User: The target is bacterial AMP nucleosidase: MAFLKESDAVVLFPGGFGTLDEAMETLTLVQTGKRNPLPIILVDEPGGTYWSKWIRFINEELLEHSYIGKSDLNLFECADSVDDAVNRICRFYYRYHSLRYIGEKLVIRLASSLDGENIRKLKNTYNDILLPQGDIYLSGPLPEEIEEPEISHLPRLIIDFNRIDSGRLRNFIDEINHDYPTLTSCGHL

The starting minibinder is: MRRPRRRPTPAEAERYMAELREVLRAGAESATAEPVLNERGEPFQVVPVMDPYAIDPDDPEALLGAVKRFVALAFERGLDPVMLFKR

Predicted starting complex, target first:
Amino acid sequence: MAFLKESDAVVLFPGGFGTLDEAMETLTLVQTGKRNPLPIILVDEPGGTYWSKWIRFINEELLEHSYIGKSDLNLFECADSVDDAVNRICRFYYRYHSLRYIGEKLVIRLASSLDGENIRKLKNTYNDILLPQGDIYLSGPLPEEIEEPEISHLPRLIIDFNRIDSGRLRNFIDEINHDYPTLTSCGHL
Amino acid sequence: MRRPRRRPTPAEAERYMAELREVLRAGAESATAEPVLNERGEPFQVVPVMDPYAIDPDDPEALLGAVKRFVALAFERGLDPVMLFKR
């Protein structure tokens, strides 16, 4: 659906084919890199089995038969409530702002910078997502970003990303947000 | 625990969308909600769109409460909610 391409997060509840179509379309777009990573959050009623049955099908038929990789399961998440879902969205956007590609570089815009220890840990943990001899480093805005003046003040994290594993990229983004303070999250705290 | 559901008629749909939009406006003035229609023009999904930065850190329950009421009401009216956030 066209409105999914412009959203920054999606929360799905039990529903009919339209709900499942939304889930699968969004997952496919993120998996293939045609859509930037975003929170895709599944919320069931208390004691409900709708999403657990859907996830069981994915594990037993898609993952076990290698139609998807293990890291593709990182592209969505289950939340216990609407409150939990909103907290997860706030976490995703705590430090991570946005990304775009410029040439062979993945350019992540950050709401606040990372220190040298953070960068070292990211390099050690995520070397597998880099091009050969690729790096991860901090930068200011690149010249190609001149048309986005409203975010020109944000620091950038530049990644020589190999574009192979969107699920690992999602883990990388989650690590950027590692210091999210639950007590100061969106609106509920 | 799913209850049997039926889709709203066109007359019900107009009333239900007004109810759903009002619930959102009470907790998130800038939030919108649009239906997804079948080929007969009947809604089967409702899509609220919210700004995550509109959550007031001093009163988070205003938005969160509105969202919870919206979701519950949508299910009662036979509509499938799909929540979107847009900055």

All structures and outcomes here are computed rather than measured, with each effect judged by comparing predicted interfaces.

What does L64F do to the binder in the first round?

Expert: L64F is computed to be strongly unfavorable. Binder L64, in helix 2, rests against target D83 and V86. With phenylalanine the binder cannot be placed reliably, so a ring too bulky for this spot is only an inference. The starting design remains the reference, the best so far.

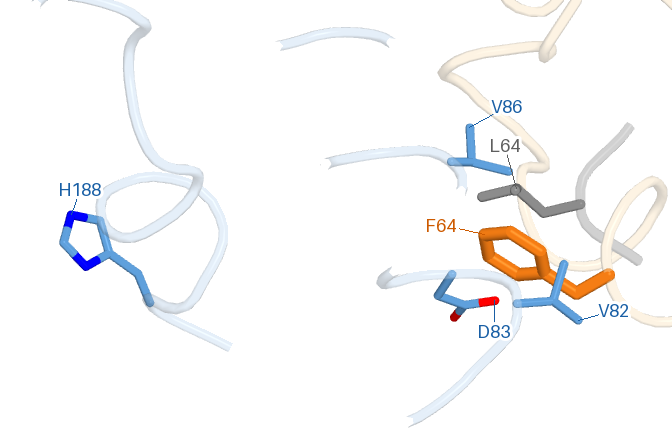
Binder L64F is shown with the old side chain gray, the new one orange, and target V82, D83, V86 and H188 blue. Dashes in these pictures mark polar contacts in a single prediction; the discussion ignores those that don't recur across predictions.

User: What about P57V with R87A?

Expert: Predicted binding is much weaker, and the pair is dropped. Binder P57 only grazes target G187, whereas binder R87 forms a salt bridge with target D8, lies against Y93 and hydrogen-bonds to the H97 backbone. The variant has no dependable pose. Losing the arginine seems the likelier cause, but the substitutions are not separated.

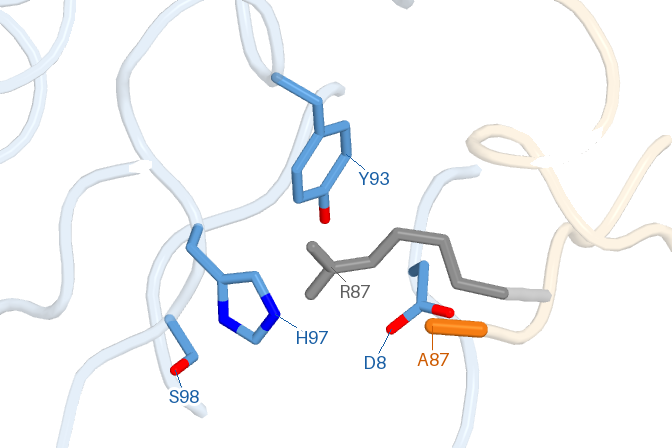
Binder R87A is shown with target D8, Y93, H97 and S98.

User: How does E39A fare?

Expert: Predicted binding is essentially unchanged, so the reference stays. Neither glutamate nor alanine at this binder loop position keeps a steady contact with the target, which probably explains why the charge matters little.

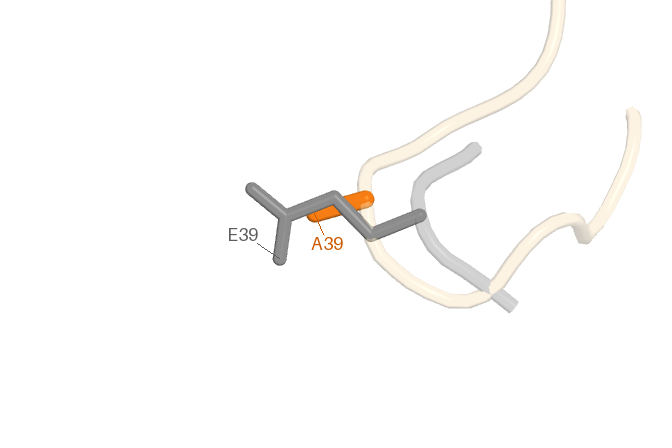
Binder E39A is shown with no target residue close enough to draw.

User: Next come P60V, D80L and M83L together.

Expert: The combination is computed to be unfavorable and is not kept. Binder position 60 makes no lasting contact either way, and binder L83 keeps methionine's contacts with target V11 and F13. In the binder loop, L80 still touches target G15 but cannot make aspartate's hydrogen bond to the G16 backbone. That loss may contribute, as may others, such as binder Q45 leaving target G18.

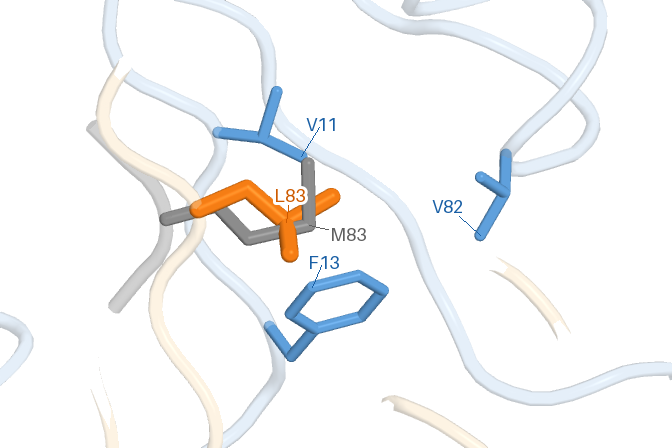
Binder M83L appears beside target V11, F13 and V82.

User: And P60D with L84H?

Expert: This pair makes predicted binding far weaker, leaving the reference as it is. Binder L84, on strand 3, nestles among target F3, S7 and V10. A polar histidine plausibly suits that largely hydrophobic patch poorly, but no reliable complex emerges, and P60D could share the blame.

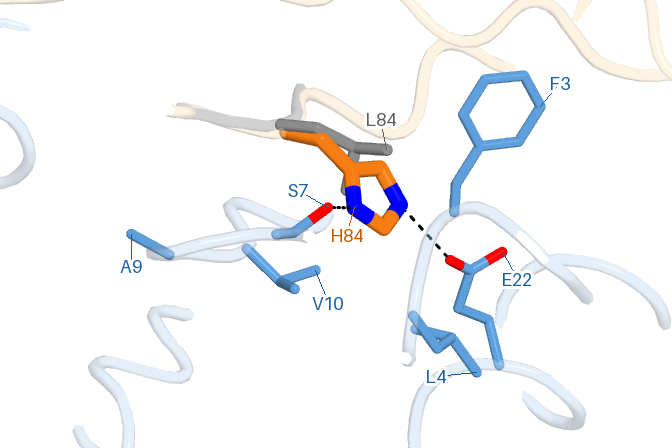
Binder L84H is drawn with nearby target residues, including F3, S7 and V10.

User: What happens with M83L alone?

Expert: M83L is computed to be favorable and gives the new reference. Both residues pair the backbone of binder strand 3 with target V11 and touch V11 and F13, so the contacts do not explain the gain. Perhaps the less flexible leucine fits more readily. The earlier setback with this substitution now points toward D80L or P60V.

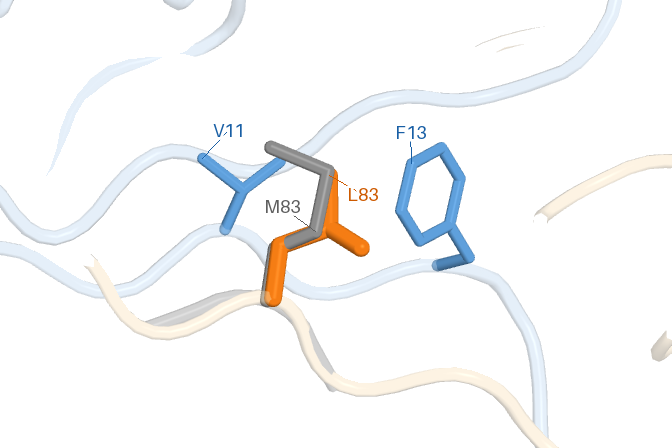
Binder M83L is shown against target V11 and F13.

User: What does L83I do at that position?

Expert: Predicted binding is weaker, so leucine stays. Binder I83 preserves the backbone pairing with target V11 and the contact with F13, but no longer packs against V11. Branching closer to the backbone may put its bulk in a less useful place.

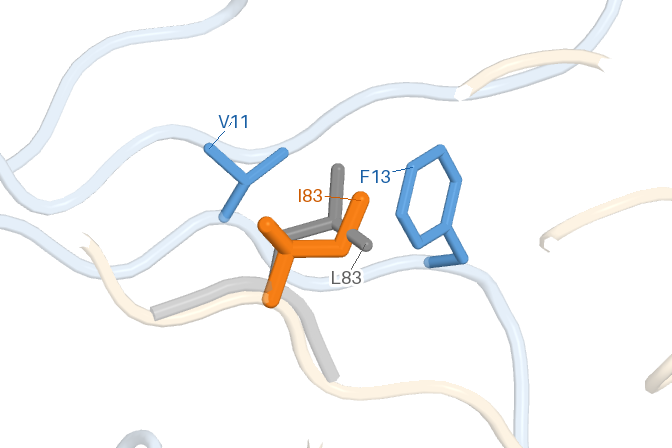
Binder L83I is shown against target V11 and F13.

User: How about P52M?

Expert: Predicted binding is stronger, and P52M joins the reference. Proline in this binder loop touches target I89, while methionine reaches both I89 and Y93. The longer nonpolar side chain probably covers more of that target helix.

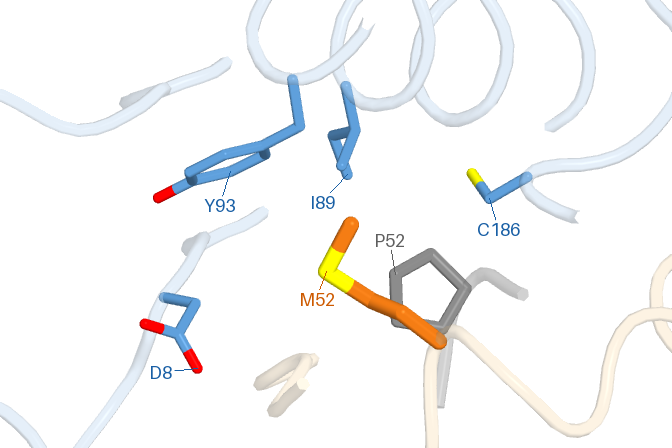
Binder P52M appears with target D8, I89, Y93 and C186.

User: What comes of Q45H?

Expert: Q45H is computed to be unfavorable and is set aside. Binder Q45, on strand 2, lies against target G18 and hydrogen-bonds to E22. Histidine keeps the G18 contact but bonds to target T19 instead. This suggests that the new bonds do not make up for glutamine's amide donating to the carboxylate.

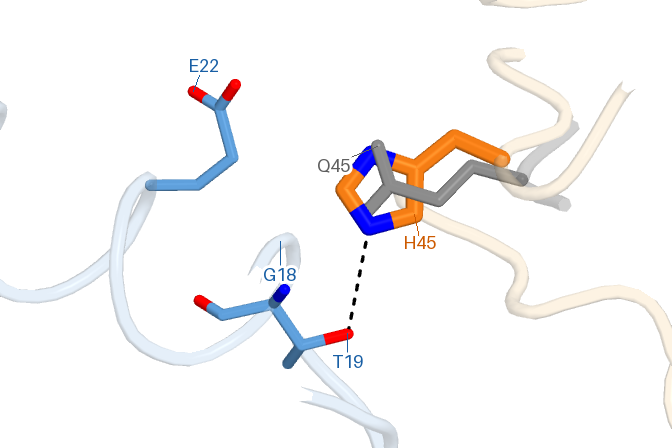
Binder Q45H is drawn with target G18, T19 and E22.

User: And L84F?

Expert: With L84F, predicted binding is weaker, so the reference keeps leucine. The ring retains target F3, S7 and V10 and adds L4 and E22, but binder Q45 loses its hydrogen bond to target E22. The larger side chain may disturb that bond, at a cost the extra packing does not repay.

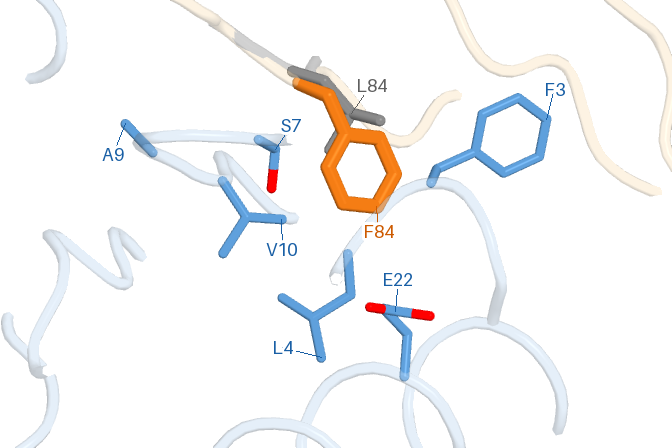
Binder L84F is shown among target F3, L4, S7, A9, V10 and E22.

User: The next round combines I55H, L64Y and R87V.

Expert: That set is computed to be strongly unfavorable and is discarded. Binder H55 loses isoleucine's faint contacts with target V86 and C186, and binder Y64 loses leucine's contact with target V82. Binder V87 still touches target D8 and Y93, but lacks the D8 salt bridge and the bond to the H97 backbone. Any of these could matter, although binder positions 64 and 87 both figure in earlier large setbacks.

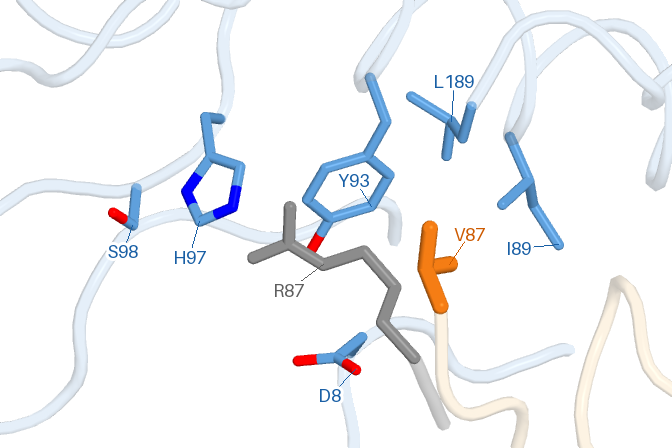
Binder R87V appears with surrounding target residues, including D8, Y93 and H97.

User: What about F44Y with V67I?

Expert: Together they are computed to be favorable, and both enter the reference. Binder F44 only brushes target G18, and Y44 has no steady partner. In helix 2, binder I67 meets target V82 just as valine does. Its extra carbon might fill the space better, but the contacts give no clear explanation, and neither substitution is tested alone.

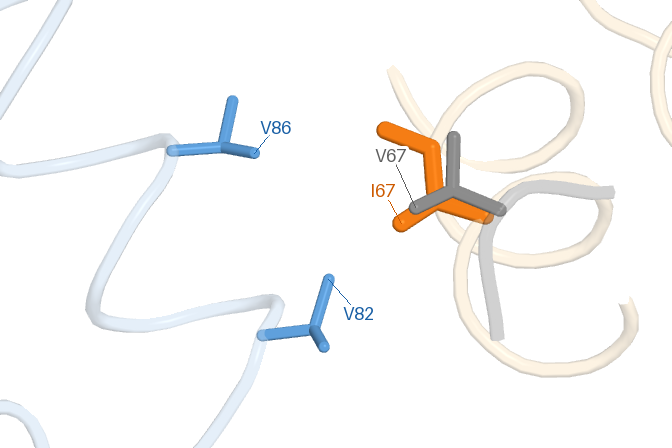
Binder V67I is shown beside target V82 and V86.

User: How do V49T, M52Y and F75Y fare?

Expert: Predicted binding is stronger, and all three are carried forward. Binder position 49 has no steady contact before or after. Binder Y52 keeps target I89 and Y93 while exchanging D8 for C90. Binder Y75 trades packing against target F13 for a hydrogen bond to the P14 backbone, which its hydroxyl makes possible. Binder K86 also gains a bond to the target E6 backbone. Either tyrosine could help, but the credit cannot be divided.

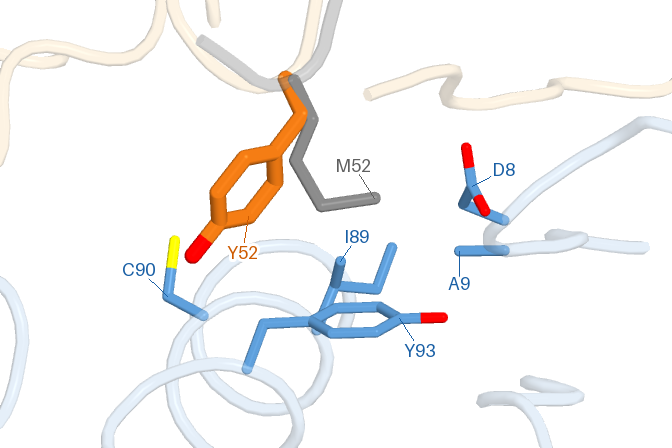
Binder M52Y is drawn with target D8, A9, I89, C90 and Y93.

User: What do P4A and K68R do?

Expert: They are computed to be about neutral, and the reference holds. Binder position 4 has no stable target contact in either form. Binder R68, like lysine, touches target V82 and forms a salt bridge with D83, so either positive side chain seems to serve.

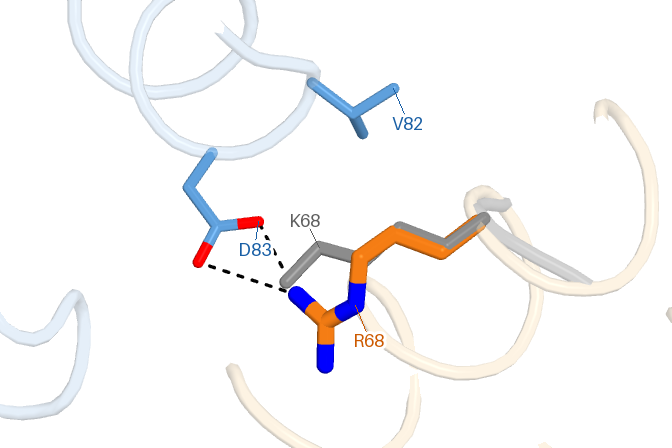
Binder K68R appears beside target V82 and D83.

User: And M17A, Y52M and K68R together?

Expert: Predicted binding is weaker, so none is kept. Binder position 17 makes no steady contact, M52 regains target D8 but loses C90, and binder R68 keeps its salt bridge without touching target V82. Binder Q45 also loses target G18 and E22. Since K68R looks tolerated in the previous round, removing the tyrosine is a plausible cause, though M17A might affect the binder's own helix 1.

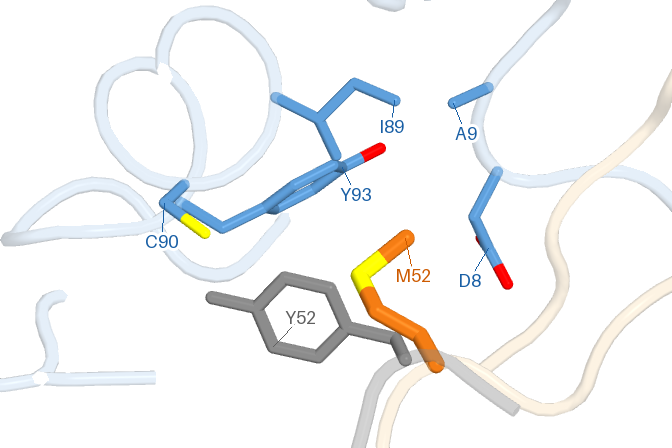
Binder Y52M is drawn with target D8, A9, I89, C90 and Y93.

User: What is the effect of D58T?

Expert: D58T is computed to be highly unfavorable and is rejected. Binder D58 only skims target T184, and T58 only skims target Y93, yet the pose shifts. Binder P57, P60 and L63 gain contacts along the target helix, while binder Q45 loses target G18 and E22 and binder V47 loses target F3. Aspartate may support a loop shape that positions the rest of the interface.

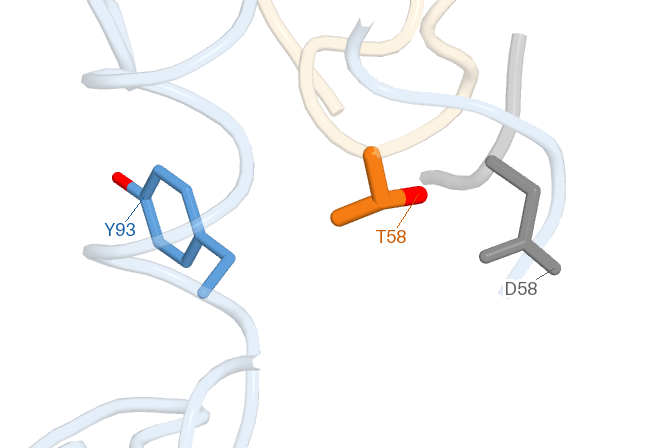
Binder D58T is shown near target Y93, with the old binder laid onto the new pose.

User: How about Q45A with K68R?

Expert: Predicted binding is much weaker, and the reference is unchanged. Binder A45 has none of glutamine's contacts with target G18, T19 and E22. Binder R68 retains the salt bridge to target D83 but loses target V82. Given the neutral round containing K68R, the missing amide and its hydrogen bonds are the likelier explanation.

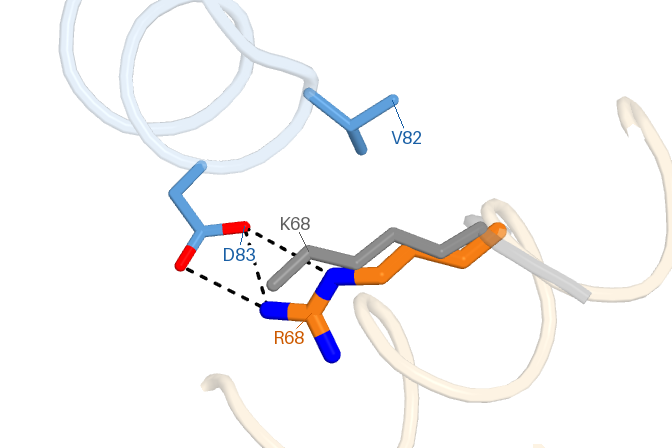
Binder K68R is shown with target V82 and D83.

User: What happens with Y52W, K68H and V82W?

Expert: The trio is computed to be strongly unfavorable and is not adopted. Binder W52 loses target Y93, and binder H68 replaces the salt bridge to target D83 with a hydrogen bond. Binder W82 keeps target L12 and reaches E22, while binder Q45 loses its bond to that glutamate. This echoes L84F and suggests crowding near target E22, though no single cause is isolated.

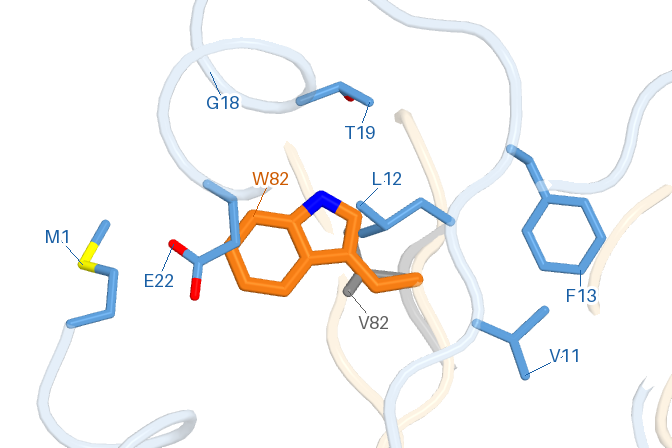
Binder V82W appears among target residues including L12, G18, T19 and E22.

User: Which design is best overall, and what does this target want?

Expert: The best is the reference carrying F44Y, V49T, P52Y, V67I, F75Y and M83L, with far stronger predicted binding than the start: MRRPRRRPTPAEAERYMAELREVLRAGAESATAEPVLNERGEPYQVVPTMDYYAIDPDDPEALLGAIKRFVALAYERGLDPVLLFKR

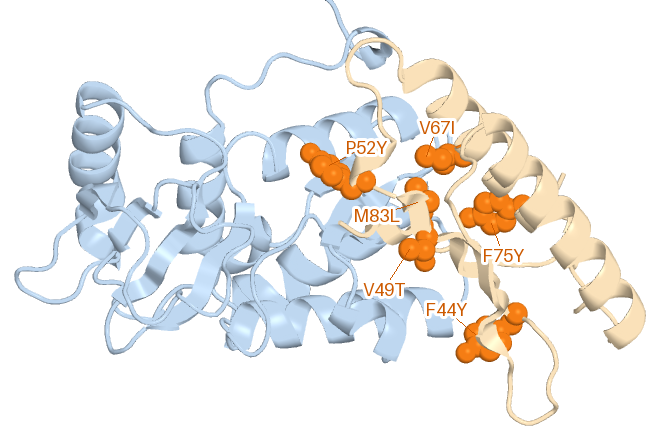
The final complex shows the target in pale blue and the binder in pale orange, with side chains that differ from the start as orange spheres.

The predictions favor a binder whose strand 3 pairs its backbone with target D8, A9 and V11 and carries closely fitting hydrophobic side chains. Leucine is preferred to methionine or isoleucine at binder position 83 and to phenylalanine at 84, while binder F85 covers target A9 and I89. Along the target helix from V82 to Y93, they favor leucine at binder position 64 and methionine over proline at 52. Binder Y52, I67 and Y75 belong to favorable combinations, with their individual contributions unresolved.

Around this core, the predictions favor keeping the polar links: binder Q45 to target T19 and E22, a positive residue at binder position 68 facing target D83, and probably binder D80 and R87 bonding to the target backbone. They disfavor aromatic rings at binder position 64, added bulk near target E22 that costs binder Q45 its hydrogen bond, and threonine in place of binder D58, even though that aspartate hardly meets the target.